User: How can a small protein grip a site that combines aromatic side chains with a strand offering backbone hydrogen bonds? The target is a Solanum peptidylprolyl isomerase, possibly one domain of it.

Target: MSVMINNSILWVWNLNSVTEDEDIYTIFSRFEIVIFAQIIRDLETWDSHCYGFIEFEDNEACELAYFNMYNAIIDDRRIHVSFSHETILNIQQDNNQHE

Starting minibinder: MYKIVEQKEEEKDGYKLHLSLMIREDENGNIEKFRAVLAIIDENGDPYFLLATITVNVEGLSEEEKEEIMEELKEEIEEMLEEFIQ

This is the structural model for those sequences.
């Protein structure tokens, strides 16, 4: 098992409930290449939790997007943007723990 | 695209800790990745802080191995929740 850290993710919140994943993807893609964008929704009702995540192709893209969007207004709401981290665990490695 | 397969909430001191557990599948429906997202939700129901995003690559593993890894991921997430709530 190996561990990697992906520093190319932004967390966005205070979204309007009408904002959709495609809107976030399109808006942030104006700055850099977006790998994915996803708004977290309630599993049963599908209502927006009004926050989500955006993955960029690299950390430089993520940083540029942060500075361009950190107080932006989307659908009449002033959003909040924060850097996030992704911890990636790769299980196909020969990582034998004897401790 | 990640699909949410499980969500949990825990409450402590007026804050809610929200967990979303996700999977990503290939074109054949085989699970490639698990992802866990943990957020703190304030007293007004708004997200306040994102604690963690953990992604586990399980491509090429057997279904039994994937189930074991999912259980381990859930256990680690519960430990992180308990440490934060303290």
């Amino acid at each position: 098992m190996s561990v990697m850290i992906n520093n190319s993710i932004l967390w966005v919140w205070n979204l309007n409930s009408v904002t959709e994943d495609e809107d976030i993807y399109t808006i942030f893609s104006r700055f850099e290449i977006v790998i994915f964008a996803q708004i977290i929704r309630d599993l049963e009702t599908w209502d927006s939790h009004c926050y989500g995540f955006i993955e960029f192709e690299d950390n430089e893209a993520c940083e540029l997007a942060y500075f361009n969007m950190y107080n932006a207004i989307i659908d009449d709401r002033r959003i909040h943007v924060s850097f996030s981290h992704e911890t990636i665990l790769n299980i196909q490695q020969d990582n034998n723990q004897h401790e | 695209m990640y699909k949410i397969v499980e969500q949990k909430e825990e409450e402590k001191d007026g804050y809610k800790l929200h967990l979303s557990l996700m999977i990503r599948e290939d074109e054949n429906g085989n699970i490639e990745k698990f992802r866990a997202v943990l957020a703190i939700i304030d007293e007004n129901g708004d997200p306040y802080f994102l604690l963690a995003t953990i992604t586990v690559n399980v491509e090429g593993l057997s279904e039994e191995e994937k189930e074991e890894i999912m259980e381990e991921l859930k256990e680690e997430i519960e430990e992180m929740l308990e440490e934060f709530i303290q």

Advisor: It has to pair with that strand while fitting side chains against the rings. Initially, binder strand 4 pairs with target Thr87 and Leu89, and the binder's sheet covers target Trp13, Tyr51 and Phe53. All structures and binding effects here are computed, not measured, and may be mistaken.

User: What does Val56Thr do in binder strand 4?

Advisor: Predicted binding is weaker. Valine rests against target Leu89 and Ile91, and threonine replaces a methyl with a hydroxyl that probably suits them poorly. The variant has no reliable pose to confirm this.

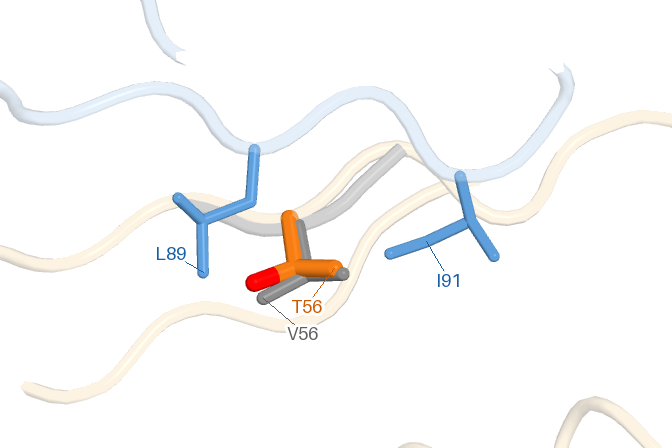
Val56Thr laid onto the earlier pose near target Leu89 and Ile91, with the old side chain gray, the new orange and target residues blue. In every panel, a dashed line is a polar contact in that particular model; the text counts only contacts that most of the models share.

User: And Ala39Glu, in strand 3?

Advisor: Predicted binding is about unchanged, so the start remains the running best. Glutamate keeps alanine's contact with target Tyr51 and adds a hydrogen bond, but binder His18 loses its own bond to that tyrosine. The two may cancel.

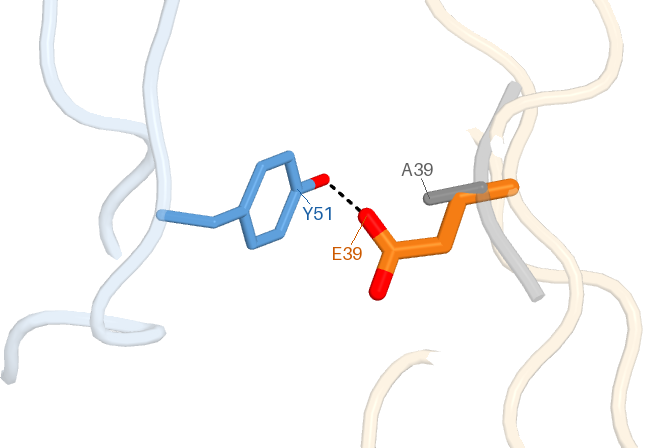
Ala39Glu beside target Tyr51.

User: What about Leu51Met, in strand 4?

Advisor: The calculation favors it, and it becomes the running best. Neither side chain touches the target consistently, so the contacts leave the gain unexplained.

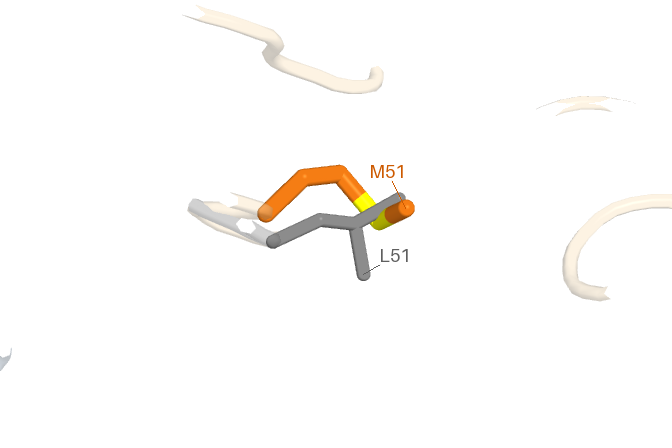
Leu51Met, with no target residue close enough to draw.

User: How does Ala39Leu fare?

Advisor: It is disfavored by the calculation. Leucine reaches target Trp11 as well as Tyr51, but binder Met22 leaves target Gln38. The branched side chain may disturb the surrounding fit.

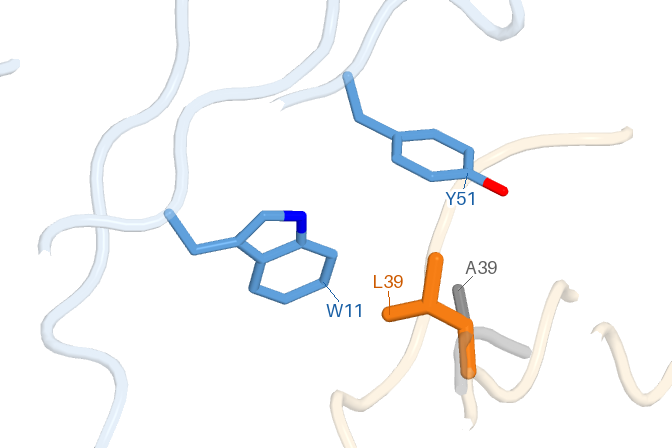
Ala39Leu with target Trp11 and Tyr51.

User: What happens with Thr53Met, in strand 4?

Advisor: Predicted binding is stronger, and the mutation is kept. Contact with target Glu86 and the backbone bond to target Thr87 persist, while the longer side chain reaches target Phe53, plausibly burying more nonpolar surface.

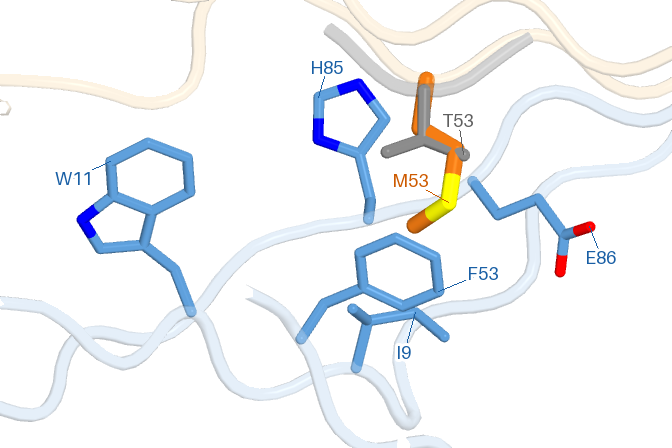
Thr53Met among target Ile9, Trp11, Phe53, His85 and Glu86.

User: And Ile69Leu, in the helix?

Advisor: It makes little difference to predicted binding and is not kept. Both isomers lie against target Ile91, so either hydrophobic shape seems to serve.

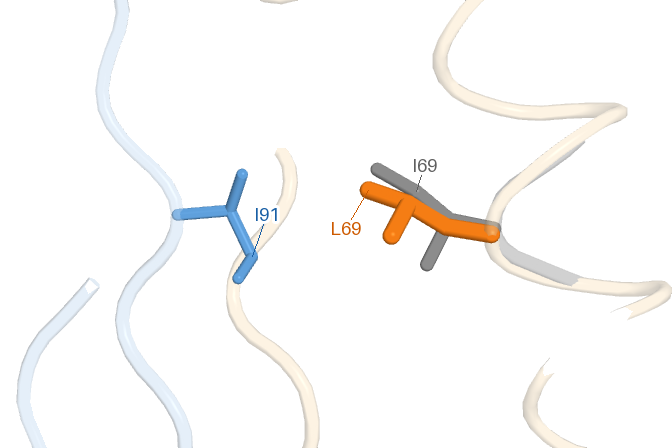
Ile69Leu beside target Ile91.

User: What about His18Tyr/Glu65His, in strand 2 and the helix?

Advisor: The pair weakens predicted binding. Binder His18 hydrogen-bonds to target His49 and Tyr51, whereas tyrosine only grazes them. Binder position 65 loses a faint contact with target Gln93. The lost bonds look the likelier cause, but neither mutation is tested alone.

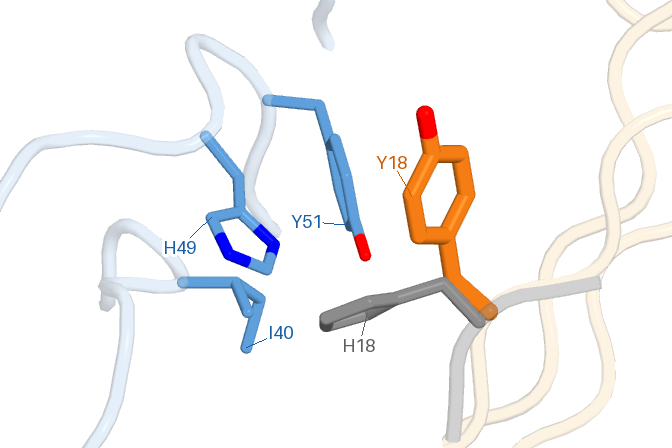
His18Tyr near target Ile40, His49 and Tyr51.

User: How does Thr55His do, in strand 4?

Advisor: Predicted binding is far weaker. Threonine hydrogen-bonds to target Glu86 while its backbone pairs with target Thr87 and Leu89. Histidine may upset that arrangement, though the variant cannot be placed with confidence.

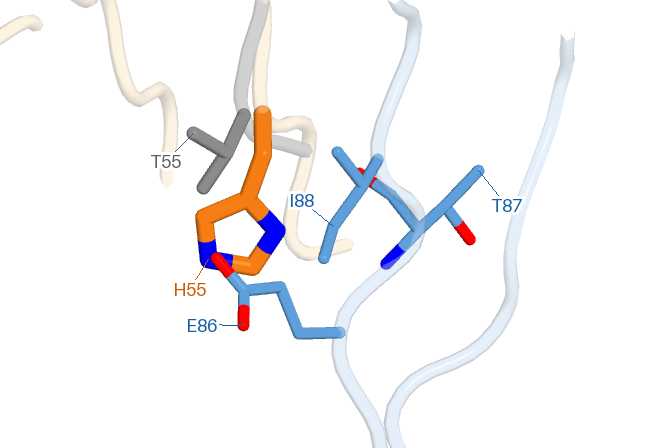
Thr55His laid onto the earlier pose, with target Glu86, Thr87 and Ile88.

User: And Met53Asp/Thr55Phe?

Advisor: This pair is favored by the calculation and joins Leu51Met in the running best. The pose shifts and the strand pairing slides: binder Asp53 bonds to the backbone of target Thr87 and Leu89, and binder Phe55 to that of target Leu89 and Ile91. The new ring lies against target Ile88 and Asn90.

Binder Tyr2 and Met22 now cover target Phe53, and binder Phe49 meets target Trp11. This packing apparently outweighs the loss of binder His18's contacts and the like charge placed near target Glu86. Neither mutation can be credited alone.

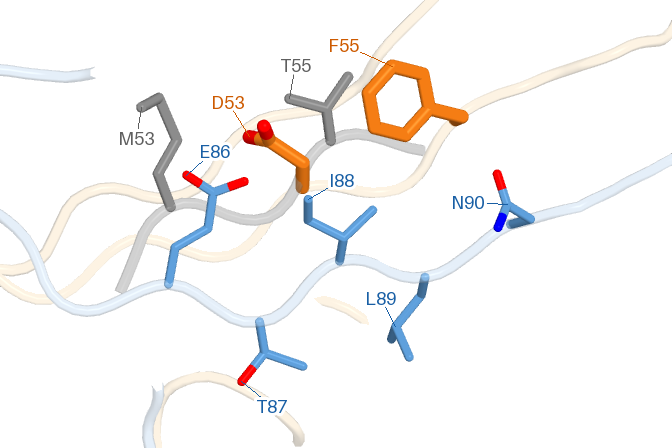
Met53Asp/Thr55Phe along target Glu86 to Asn90, with the old binder laid onto the new pose.

User: What does Glu6Asp/Val58Ile do, in strand 1 and a loop?

Advisor: Predicted binding is weaker. Either acid merely brushes target Leu43, but isoleucine loses valine's contacts with target Gln92 and Gln93. Some packing elsewhere also goes, and a new salt bridge from binder Arg35 to target Glu55 seems not to compensate. Each mutation's share is unknown.

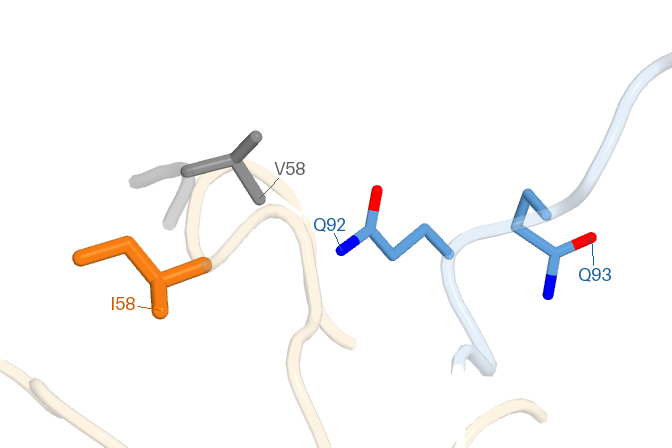
Val58Ile near target Gln92 and Gln93.

User: What about Glu83Pro, near the helix's end?

Advisor: The calculation disfavors it. Glutamate's contact with target Met1 disappears, as does the backbone bond between binder Asp53 and target Thr87. Proline lacks an amide hydrogen and may distort the helix.

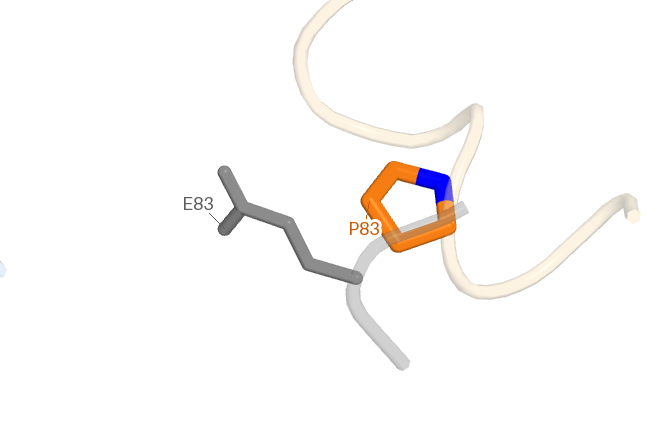
Glu83Pro, with the old binder laid onto the new pose and no target residue close enough to draw.

User: And Met1Phe/Ala52Gly, at the binder's amino terminus and in strand 4?

Advisor: Predicted binding is much weaker. Methionine's light contacts with target Phe36 and Gln38 vanish, along with alanine's with target Thr87. The pose shifts, taking binder Tyr2 and Met22 off target Phe53. Glycine could loosen the pairing strand, but its effect is not isolated.

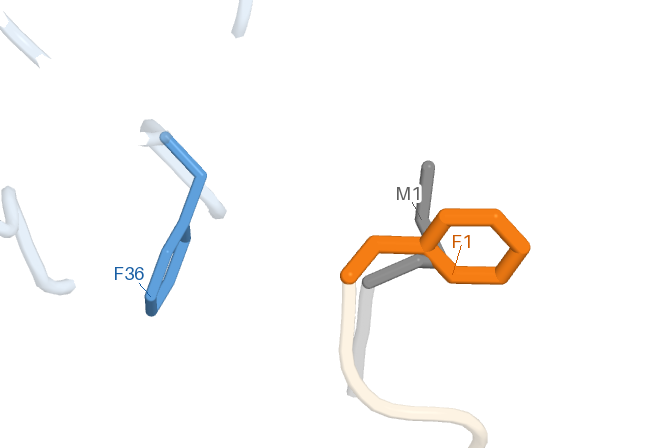
Met1Phe near target Phe36.

User: How does Ile69Thr fare?

Advisor: It is strongly disfavored by the calculation. Contact with target Ile91 is lost and the binder shifts. Since leucine is tolerated in an earlier design, the position probably needs a sizeable nonpolar side chain.

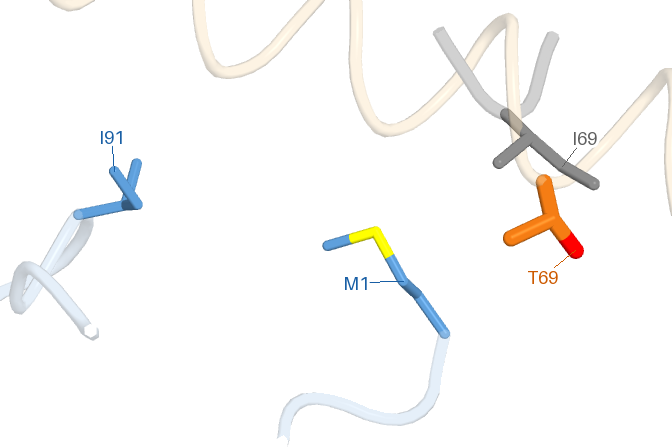
Ile69Thr with target Met1 and Ile91.

User: What happens with Met22Phe, in strand 2?

Advisor: Weaker binding is predicted. Methionine touches target Phe53, while phenylalanine meets target Gln38 and Ile40 in a shifted pose, and binder Tyr2 also leaves target Phe53. A flexible chain may fit here more easily than a rigid ring.

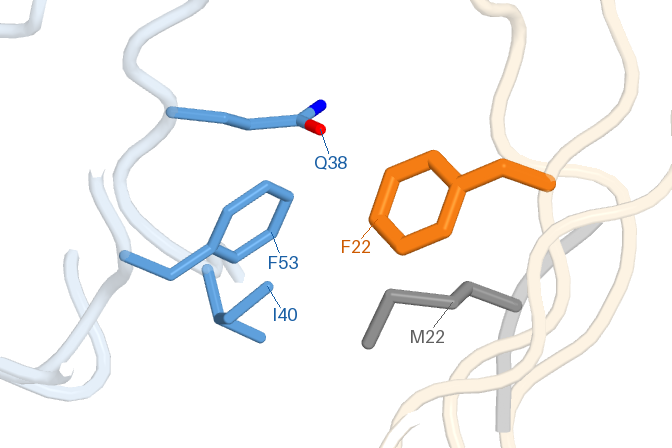
Met22Phe among target Gln38, Ile40 and Phe53.

User: And Gln7Thr, in strand 1?

Advisor: Predicted binding is far weaker. Glutamine hydrogen-bonds to the backbone of target Arg41 and Leu43 and touches target Asp42. Threonine keeps only packing against target Leu43, probably being too short to make those bonds.

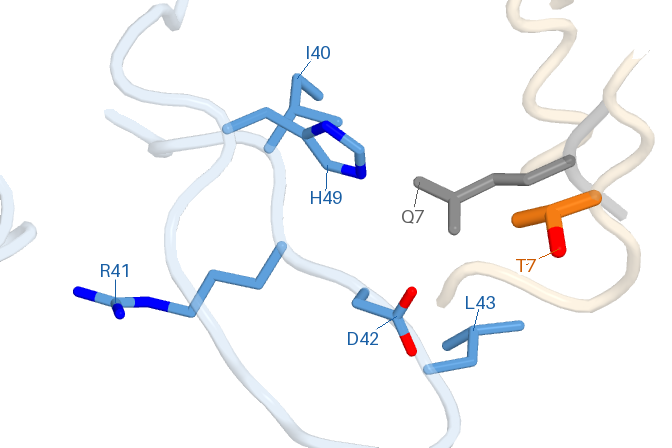
Gln7Thr beside target Ile40 to Leu43 and His49.

User: What about Ala39Tyr/Met51Arg?

Advisor: The calculation heavily disfavors it. In the running best, binder Ala39 faces target Tyr51, and binder Met51 now lies against target Ile9, Trp11 and Glu86 while pairing with target His85 and Thr87. Tyrosine might crowd the interface and arginine might bury a charge, but no dependable pose emerges and the effects cannot be separated.

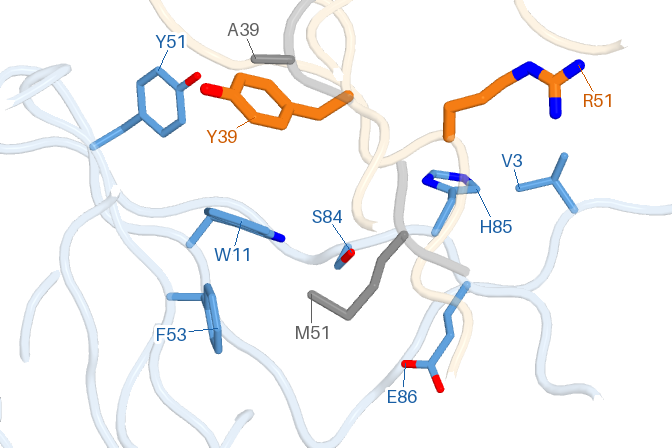
Ala39Tyr/Met51Arg laid onto the earlier pose, with target residues including Trp11, Tyr51, His85 and Glu86.

User: How does Pro47Met do, in strand 4?

Advisor: Predicted binding is stronger, making this the running best. Proline touches target Trp13, whereas methionine spans target Trp13 and Tyr51. Binder His18 also regains its hydrogen bonds to target His49 and Tyr51. Both gains plausibly outweigh binder Glu76's lost contact with target Leu89.

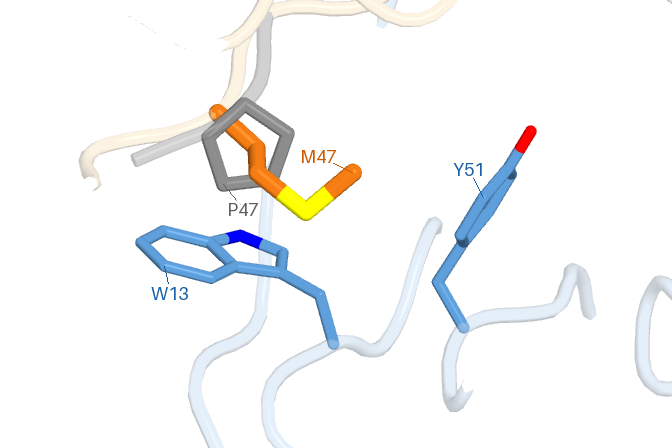
Pro47Met with target Trp13 and Tyr51.

User: Which design is best overall?

Advisor: It is the one carrying Pro47Met/Leu51Met/Thr53Asp/Thr55Phe. Its predicted binding is far stronger than the starting design's, and its interface is modelled with confidence.

Final design: MYKIVEQKEEEKDGYKLHLSLMIREDENGNIEKFRAVLAIIDENGDMYFLMADIFVNVEGLSEEEKEEIMEELKEEIEEMLEEFIQ

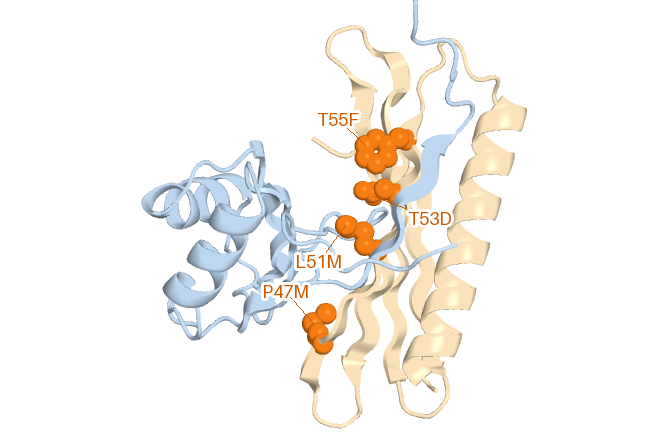
The final complex, target pale blue and binder pale orange, with side chains that differ from the start as orange spheres.

User: What does this target want from a binder?

Advisor: The predictions favor a strand whose backbone, at binder positions 49, 51, 53 and 55, pairs along target His85 to Ile91. Around it they favor nonpolar side chains: binder Met47 and Phe49 over target Trp13 and Tyr51, binder Met51 on target Ile9, binder Phe55 on target Ile88, and binder Tyr2 and Met22 on target Phe53. Binder Asp53 and Phe55 are supported only as a pair.

They also favor polar groups with suitable reach: binder Gln7 for the target's loop backbone and, less certainly, binder His18 for target His49 and Tyr51. Binder position 39 does well with alanine and tolerates glutamate, while position 69 suits isoleucine or leucine.

In the binder, the predictions argue against threonine at 7, 56 or 69, leucine at 39, phenylalanine at 22, histidine at 55 and proline at 83. Preferences seen before the strand pairing slides may not carry over to the final pose.